Interviewer: The target is acyl carrier protein from Enterobacterales: MVTDDIAKQVIDLVTRRSGVYMFRRKKYDTYTEESNIHFDVKLDQDDVEELMEEYFSKFQVKREGFKIETYYPEVTFSWNPFEKQIVDIPDFTIGMLIESAKAGKWLYD

The starting antibody Fv, numbered sequentially along each chain, is: VH: QVQLVQSGAEVKKPGASVKVSCRASGYTFTNYAVSWVRQAPGQGLEWMGWIIVRNGKTDYSQKLQGRVTMTTDTSTNTVYMELRTLQSDDTAVYYCARGLEVSPNNKGYHSLMVWGQGTTVTVSS VL: DVVMTQSPLSLPVTLGQPASISCRSSQSLLDSDGNSRLNWFQQGPGQSPRRLIYKADRLSSGVPDRFSGSGSGTDFTLKISRVEAEDVGVYYCMQTLQSPFTFGGGTKVEIK

Co-folded model of the target and the binder:
Amino acid sequence: MVTDDIAKQVIDLVTRRSGVYMFRRKKYDTYTEESNIHFDVKLDQDDVEELMEEYFSKFQVKREGFKIETYYPEVTFSWNPFEKQIVDIPDFTIGMLIESAKAGKWLYD
Amino acid sequence: QVQLVQSGAEVKKPGASVKVSCRASGYTFTNYAVSWVRQAPGQGLEWMGWIIVRNGKTDYSQKLQGRVTMTTDTSTNTVYMELRTLQSDDTAVYYCARGLEVSPNNKGYHSLMVWGQGTTVTVSS
Amino acid sequence: DVVMTQSPLSLPVTLGQPASISCRSSQSLLDSDGNSRLNWFQQGPGQSPRRLIYKADRLSSGVPDRFSGSGSGTDFTLKISRVEAEDVGVYYCMQTLQSPFTFGGGTKVEIK
Repeated sequence: MVTDDIAKQVIDLVTRRSGVYMFRRKKYDTYTEESNIHFDVKLDQDDVEELMEEYFSKFQVKREGFKIETYYPEVTFSWNPFEKQIVDIPDFTIGMLIESAKAGKWLYD
Repeated sequence: QVQLVQSGAEVKKPGASVKVSCRASGYTFTNYAVSWVRQAPGQGLEWMGWIIVRNGKTDYSQKLQGRVTMTTDTSTNTVYMELRTLQSDDTAVYYCARGLEVSPNNKGYHSLMVWGQGTTVTVSS
Repeated sequence: DVVMTQSPLSLPVTLGQPASISCRSSQSLLDSDGNSRLNWFQQGPGQSPRRLIYKADRLSSGVPDRFSGSGSGTDFTLKISRVEAEDVGVYYCMQTLQSPFTFGGGTKVEIK
């Protein structure tokens, strides 16, 4: 069934895009649908821009309202060392990629 | 879909100025930086500087010391590069190229993913 | 300023054969995450540059997998496993670790 293959293929894509020579033995069985692309896979915006271009093409996923800026918002740098620069960012997980690939379109705002 | 469209070719005399425009479409203009890169005939690529669209902050190549100014117009999604006091060795194709803003935590800068078509500037007597 | 040195300056190649281009930086290009901020561009005749590789070894979308990048720190290599006619042009490395961004001098790839 194609659905089971979609999840595996998406995980394979994310793993390949993770830039792995330092971590060649990085097991993609440690990535799950719950894995956060920014915080767990540790892809920066440059990486995700390339990942999503390949993803939309490979899985025939319509972009709809996808904007990379939703998950990688610009932050204002603070010169005050006691002020945290943490921006509340929506979840961006491998599961979201898998579900959108199954649906044929990006499902999230 | 992401596109940078530059203004047309210019012919100038030494001592004049040129202002090249770069109109962006297909993305959120204020979330990105734009670099300018030039290429003299038969020569390699030379980075001129970048501008961060959101706040107008710039960094220019020391070679162009005080001769270059980059500005933006967010109402038209356009970046401008002005080069003053032109000399014959400023004859080149001028490219704009979109990058991302400075990465947080000093991790370096994002690469130039999207390029404009180039604008030929000829400086001759 | 970070000086980028490419070799060779000219690379005549036979169709279907491999090609290799070298780039060396005057200082390490490693960022705080251990990624080398080294990029490779191709410029075909009369065309704008096109990004092939970023972070030394990561392939841009739409670039054929016969292109690969390797190296870390100061020494970098771009390889084409089997040269095709569309691969002619000038190849540039560029560092984006720090401003000013700097390019290598270019390597002209030609079919002999």

Designer: Every structure and every effect on binding here is computed rather than measured.

Interviewer: Is this binder improved by heavy-chain N to K at position 31, S to Y at 103 and M to R at 113?

Designer: It appears so in the prediction, and this becomes the parent sequence. Heavy-chain M113 only rests against target E49, whereas arginine forms salt bridges with E49 and E50, a plausible gain on an acidic helix. Heavy-chain K31 keeps target E69 and adds E74, while Y103 finds no steady partner. No single swap can take the credit.

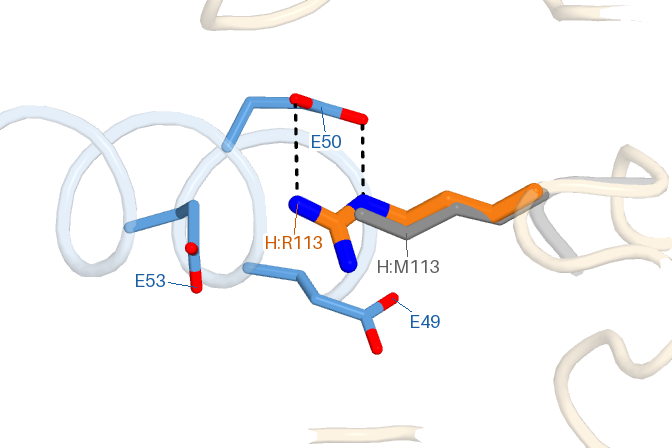
Heavy-chain M to R at position 113, with the old side chain gray, the new one orange and target E49, E50 and E53 blue. Here and below, any dashes link polar atoms that lie close in one sampled model; only those that persist from model to model count as bonds in the text.

Interviewer: Would a variant with heavy-chain L to G at position 100, E to M at 101 and K to P at 107 bind less well than the parent sequence?

Designer: No, it is predicted to bind far better, and all three carry forward. Heavy-chain E101 sits near the like-charged target E74; methionine instead lies against Q45, I68 and E69, probably relieving repulsion. Glycine gives up most of leucine's contact with target Q45 and D46, and position 107 stays unengaged. The pose shifts, bringing heavy-chain Y103 and P104 against target E74, with the tyrosine hydrogen-bonding to target Y72's backbone.

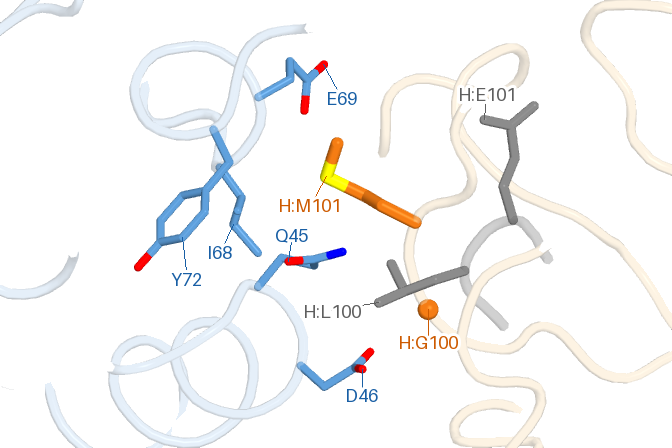
Heavy-chain E to M at position 101 and L to G at 100 near target Q45, D46, I68 and E69, with the old binder laid onto the new pose.

Interviewer: Claim: heavy-chain Y to F at position 32 with light-chain S to R at 60 leaves binding about equal. True or false?

Designer: False; predicted binding is far worse. Both aromatic rings only graze the target, and arginine makes fuller contact with target E50 than serine does. The contacts don't explain the drop.

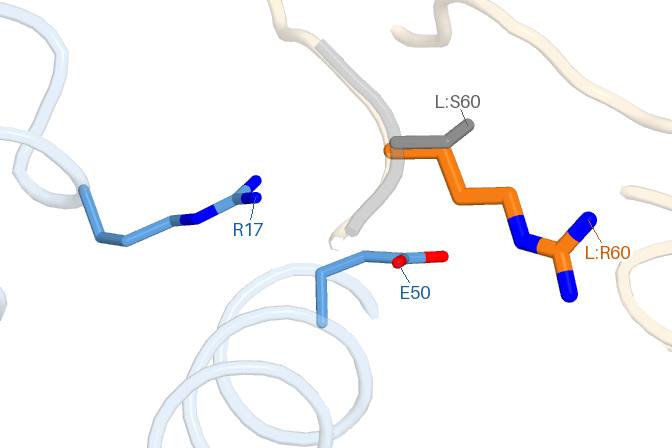
Light-chain S to R at position 60, beside target R17 and E50.

Interviewer: Is the binder improved by heavy-chain R to L at position 98 and light-chain D to K at 57?

Designer: It appears not; modelled binding worsens sharply. Leucine cannot replace the salt bridge from heavy-chain R98 to target E49, and heavy-chain R113 loses packing too. Light-chain 57 merely brushes target Y21 either way, so the missing bridge is the likelier cause.

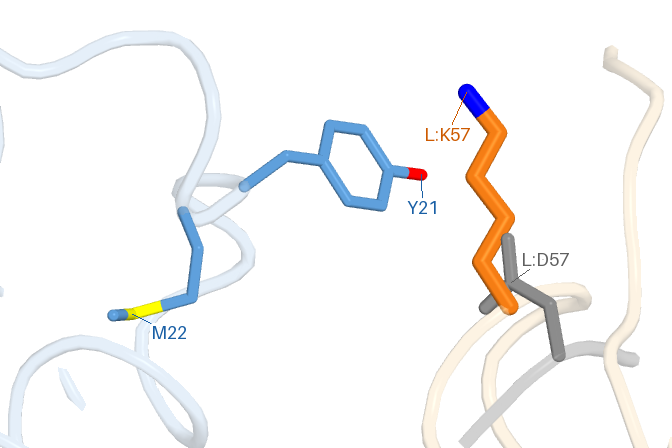
Light-chain D to K at position 57, beside target Y21 and M22.

Interviewer: Would heavy-chain R to Y at position 113, with light-chain D to E at 57 and S to I at 61, weaken binding?

Designer: Yes, greatly, according to the prediction. No reliable pose emerges, so the new contacts are unknown. Tyrosine lacks the charge that pairs heavy-chain R113 with target E49 and E50, though the light-chain swaps may also contribute.

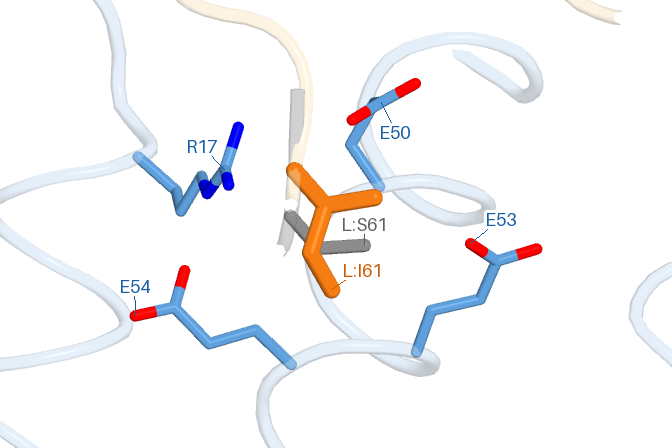
Light-chain S to I at position 61, with target R17, E50, E53 and E54.

Interviewer: Claim: a variant with heavy-chain R to N at position 113 and light-chain S to A at 60 matches the parent sequence. True or false?

Designer: False; it is expected to bind far worse, and its placement is uncertain. Light-chain S60 hardly meets the target in the parent sequence, so suspicion falls on trading the salt-bridging arginine for a short, neutral asparagine.

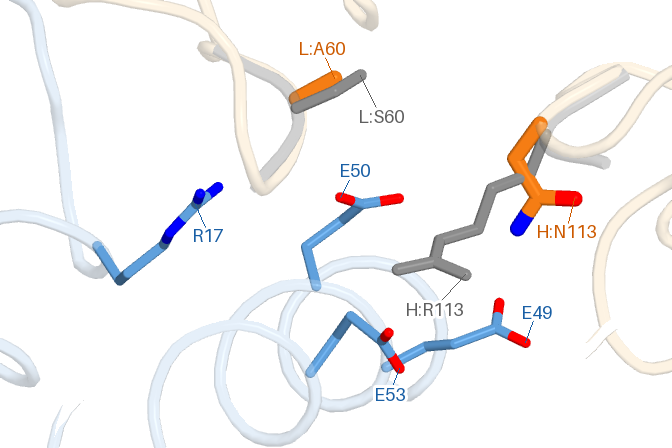
Heavy-chain R to N at position 113 and light-chain S to A at 60, with target R17, E49, E50 and E53.

Interviewer: Is the binder improved by light-chain D to Y at position 57 and L to Q at 59?

Designer: It appears so; computed binding improves, making this the parent sequence. Tyrosine has no steady contact where aspartate grazes target Y21, and glutamine keeps leucine's backbone hydrogen bond to target R17. The gains lie elsewhere: light-chain R58 bonds to target R17's backbone, and heavy-chain Y103 settles against target Q45 and Y72. Removing a negative charge near an acidic target may help.

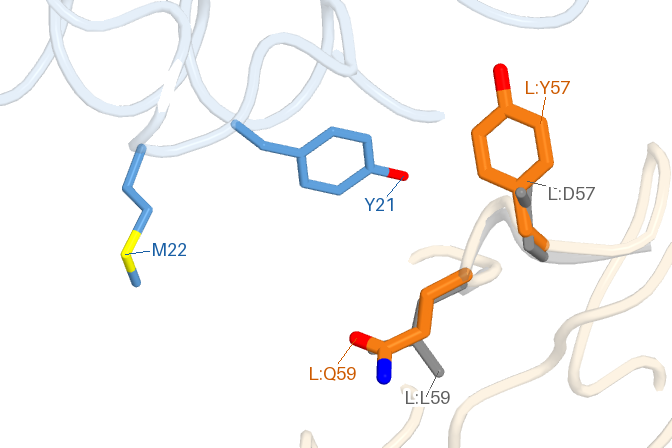
Light-chain L to Q at position 59 and D to Y at 57, with target Y21 and M22.

Interviewer: Would a variant with heavy-chain Y to A at position 103 and N to W at 105, plus light-chain S to K at 61, bind less well?

Designer: Yes, far less well in the prediction, with no dependable pose. Alanine cannot reproduce the tyrosine's contacts with target Q45, Y72 and E74. That may matter, but so may replacing the unengaged asparagine, or the small serine beside target E50 and E53.

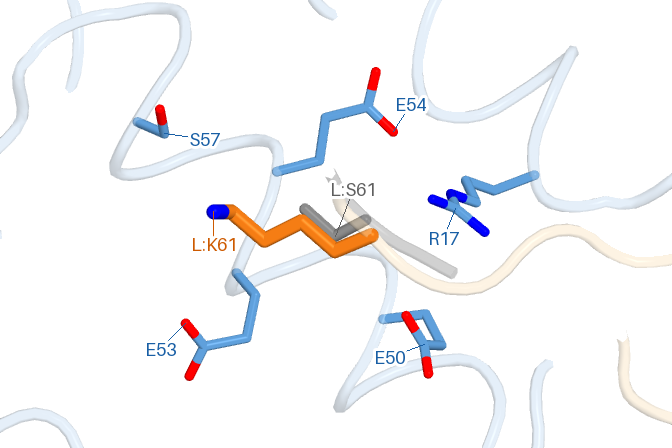
Light-chain S to K at position 61, with target E50, E53, E54 and S57.

Interviewer: Claim: heavy-chain R to N at position 98, with light-chain Y to H at 54 and S to R at 61, leaves binding about equal. True or false?

Designer: False; modelled binding is much weaker, and the variant cannot be placed with confidence. All three original residues touch the target: arginine bridges to E49, tyrosine hydrogen-bonds to D47, and serine's backbone bonds to E50. Their effects can't be separated.

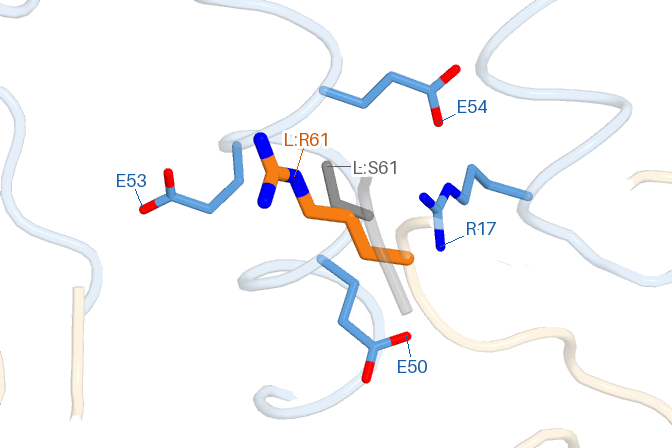
Light-chain S to R at position 61, with target R17, E50, E53 and E54.

Interviewer: Is the binder improved by heavy-chain R to N at position 98, Y to F at 103 and N to Y at 105?

Designer: It appears not; predicted binding falls steeply. Target E49 loses its salt bridges to both heavy-chain 98 and 113. Phenylalanine, lacking the hydroxyl, keeps target E74 but loses Q45 and the bond to Y72. Heavy-chain Y105 gains contact with target V75, T76 and F77, apparently without making up the difference.

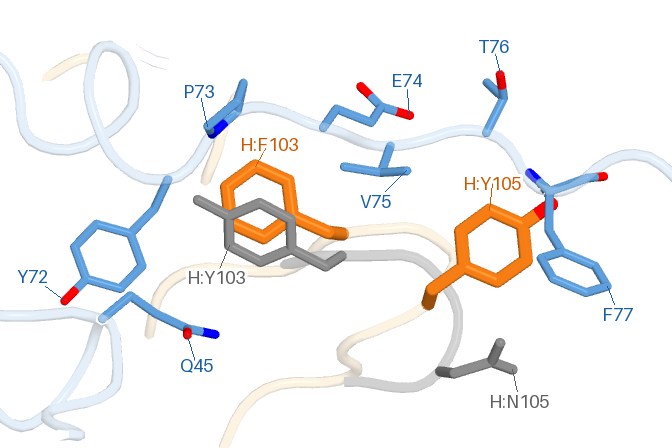
Heavy-chain Y to F at position 103 and N to Y at 105, with target Q45 and Y72 through F77.

Interviewer: Would heavy-chain Y to R at position 32 and P to L at 104, with light-chain K to L at 55, weaken binding?

Designer: Yes, the predicted loss is large, and no trustworthy pose remains. Light-chain K55 pairs with target D44 and D47, which uncharged leucine cannot do. Replacing the proline against target E74, or the marginally involved tyrosine, could add to the cost.

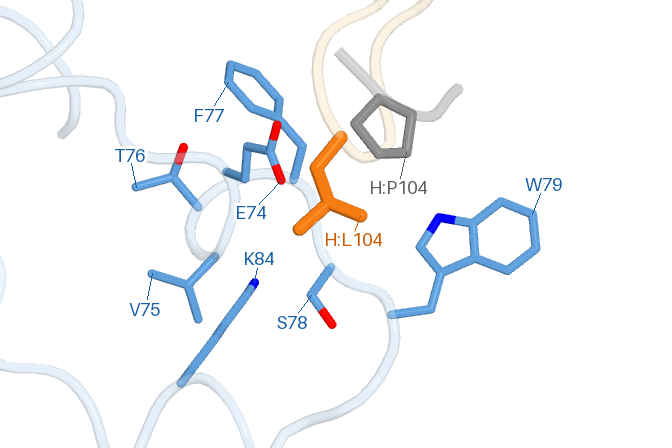
Heavy-chain P to L at position 104 near target E74 through W79, with the variant laid onto the parent's pose.

Interviewer: Claim: a variant with heavy-chain R to W at position 113, plus light-chain S to Y at 60 and S to D at 61, matches the parent sequence. True or false?

Designer: False; computed binding is far worse, with the pose unresolved. Tryptophan cannot form arginine's bridges to target E49 and E50, and aspartate may be repelled where light-chain S61 meets target E50 and E53.

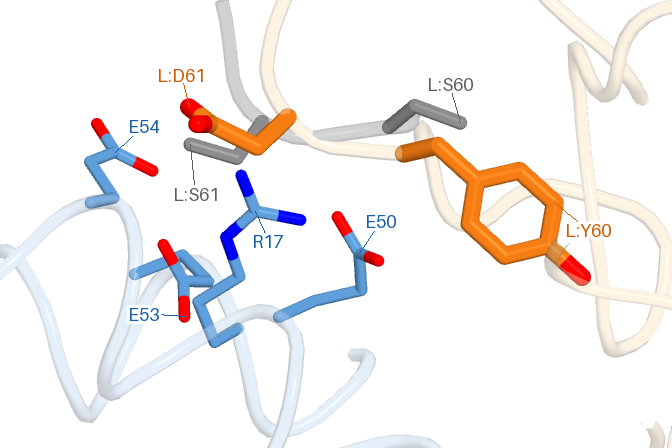
Light-chain S to D at position 61 and S to Y at 60, with target R17, E50, E53 and E54.

Interviewer: Is the binder improved by heavy-chain R to Y at position 113, with light-chain Y to H at 57 and R to K at 58?

Designer: It appears not; expected binding worsens greatly. Heavy-chain Y113 lies against target E49, E50 and E53 without salt bridges, suggesting that packing is no substitute for charge here. Light-chain K58 retains the bridge to target D47 but loses the bond to R17's backbone. Position 57 still has no steady partner.

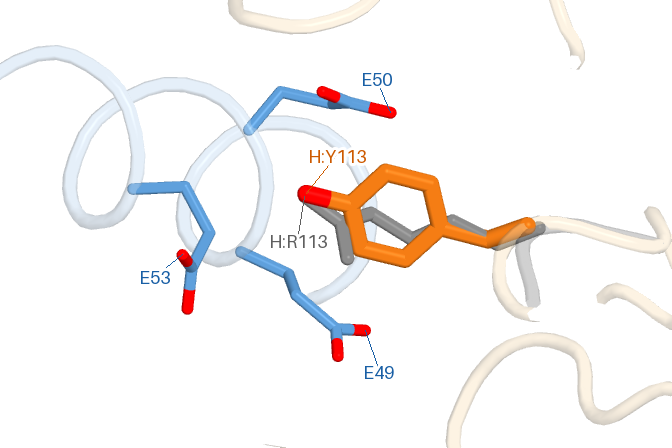
Heavy-chain R to Y at position 113, with target E49, E50 and E53.

Interviewer: Would a variant with heavy-chain R to W at position 54 and light-chain S to R at 61 bind less well?

Designer: Yes, much less well, as modelled. Light-chain R61 keeps the backbone bond to target E50 and adds hydrogen bonds to S57 and E53's backbone. But tryptophan loses the salt bridge to target E74 and finds no replacement, which may outweigh those gains.

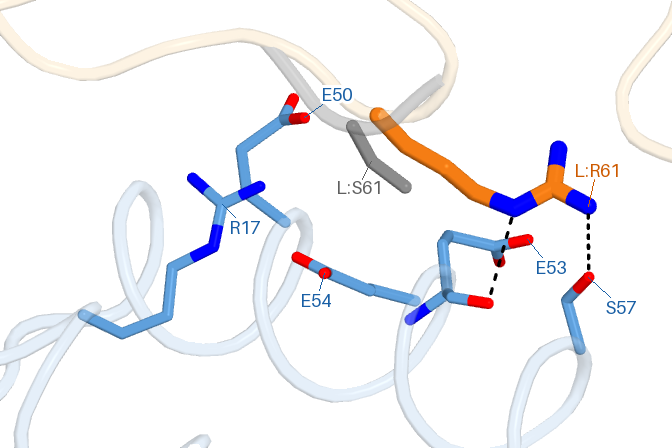
Light-chain S to R at position 61, with target E50, E53, E54 and S57.

Interviewer: Claim: heavy-chain Y to N at position 103, H to R at 110 and R to M at 113 leave binding about equal. True or false?

Designer: False; the prediction is far worse. Asparagine offers only a hydrogen bond to target Q45 in place of tyrosine's broad contact, and methionine touches target E49 without any salt bridge. Heavy-chain 110 stays unengaged, so its added charge seems unable to compensate.

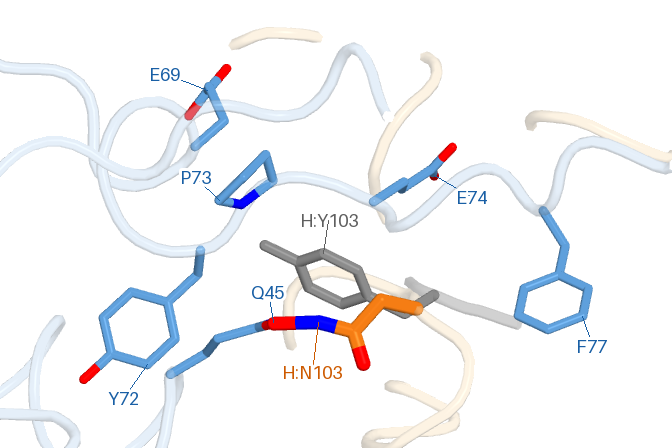
Heavy-chain Y to N at position 103, with target Q45, Y72 and E74.

Interviewer: Is the binder improved by heavy-chain K to Y at position 31 and N to D at 106?

Designer: It appears not; predicted binding drops sharply. Tyrosine contacts target E69 as lysine does, aspartate loses a faint touch on target Q45, and heavy-chain Y103 loses packing against target Y72. These modest changes explain little, though a more negative binder may suit this acidic surface poorly.

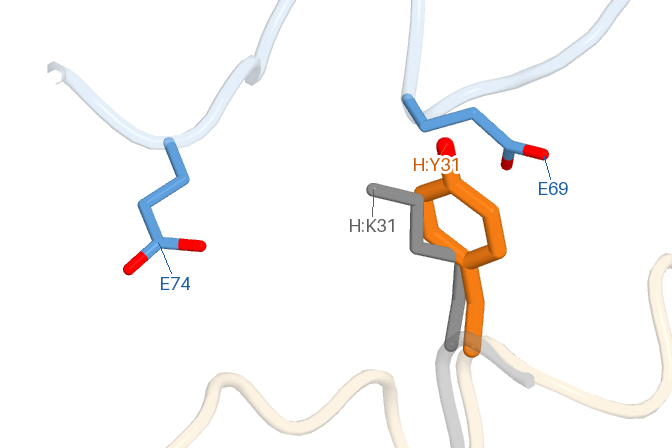
Heavy-chain K to Y at position 31, with target E69 and E74.

Interviewer: Which design comes out best overall?

Designer: The one carrying heavy-chain K31, G100, M101, Y103, P107 and R113 with light-chain Y57 and Q59. It has a confidently modelled interface and is predicted to bind far better than the start: VH: QVQLVQSGAEVKKPGASVKVSCRASGYTFTKYAVSWVRQAPGQGLEWMGWIIVRNGKTDYSQKLQGRVTMTTDTSTNTVYMELRTLQSDDTAVYYCARGGMVYPNNPGYHSLRVWGQGTTVTVSS VL: DVVMTQSPLSLPVTLGQPASISCRSSQSLLDSDGNSRLNWFQQGPGQSPRRLIYKAYRQSSGVPDRFSGSGSGTDFTLKISRVEAEDVGVYYCMQTLQSPFTFGGGTKVEIK

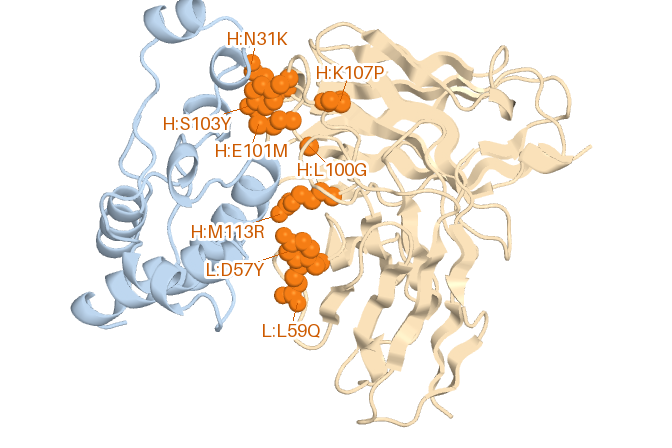
The whole final complex, with the target pale blue, the binder pale orange and side chains that differ from the start as orange spheres.

Interviewer: What does this target want from a binder?

Designer: The predictions favor positive side chains placed against its acids. On the heavy chain, R98 meets target E49, R113 meets E49 and E50, and R54 meets E74. On the light chain, R51 meets target E50, K55 meets D44 and D47, and R58 meets D47.

They also favor uncharged packing from heavy-chain M101 against target Q45, I68 and E69, and a ring with a hydroxyl at heavy-chain 103, beside P104, along target Y72 and E74. Light-chain Y54 and the small S61 supply hydrogen bonds to target D47 and E50.

Because the swaps come in groups, individual roles remain inferences. Still, the predictions argue against adding negative charge near this surface, and against trading salt-bridging residues for neutral ones, even when new contacts appear elsewhere.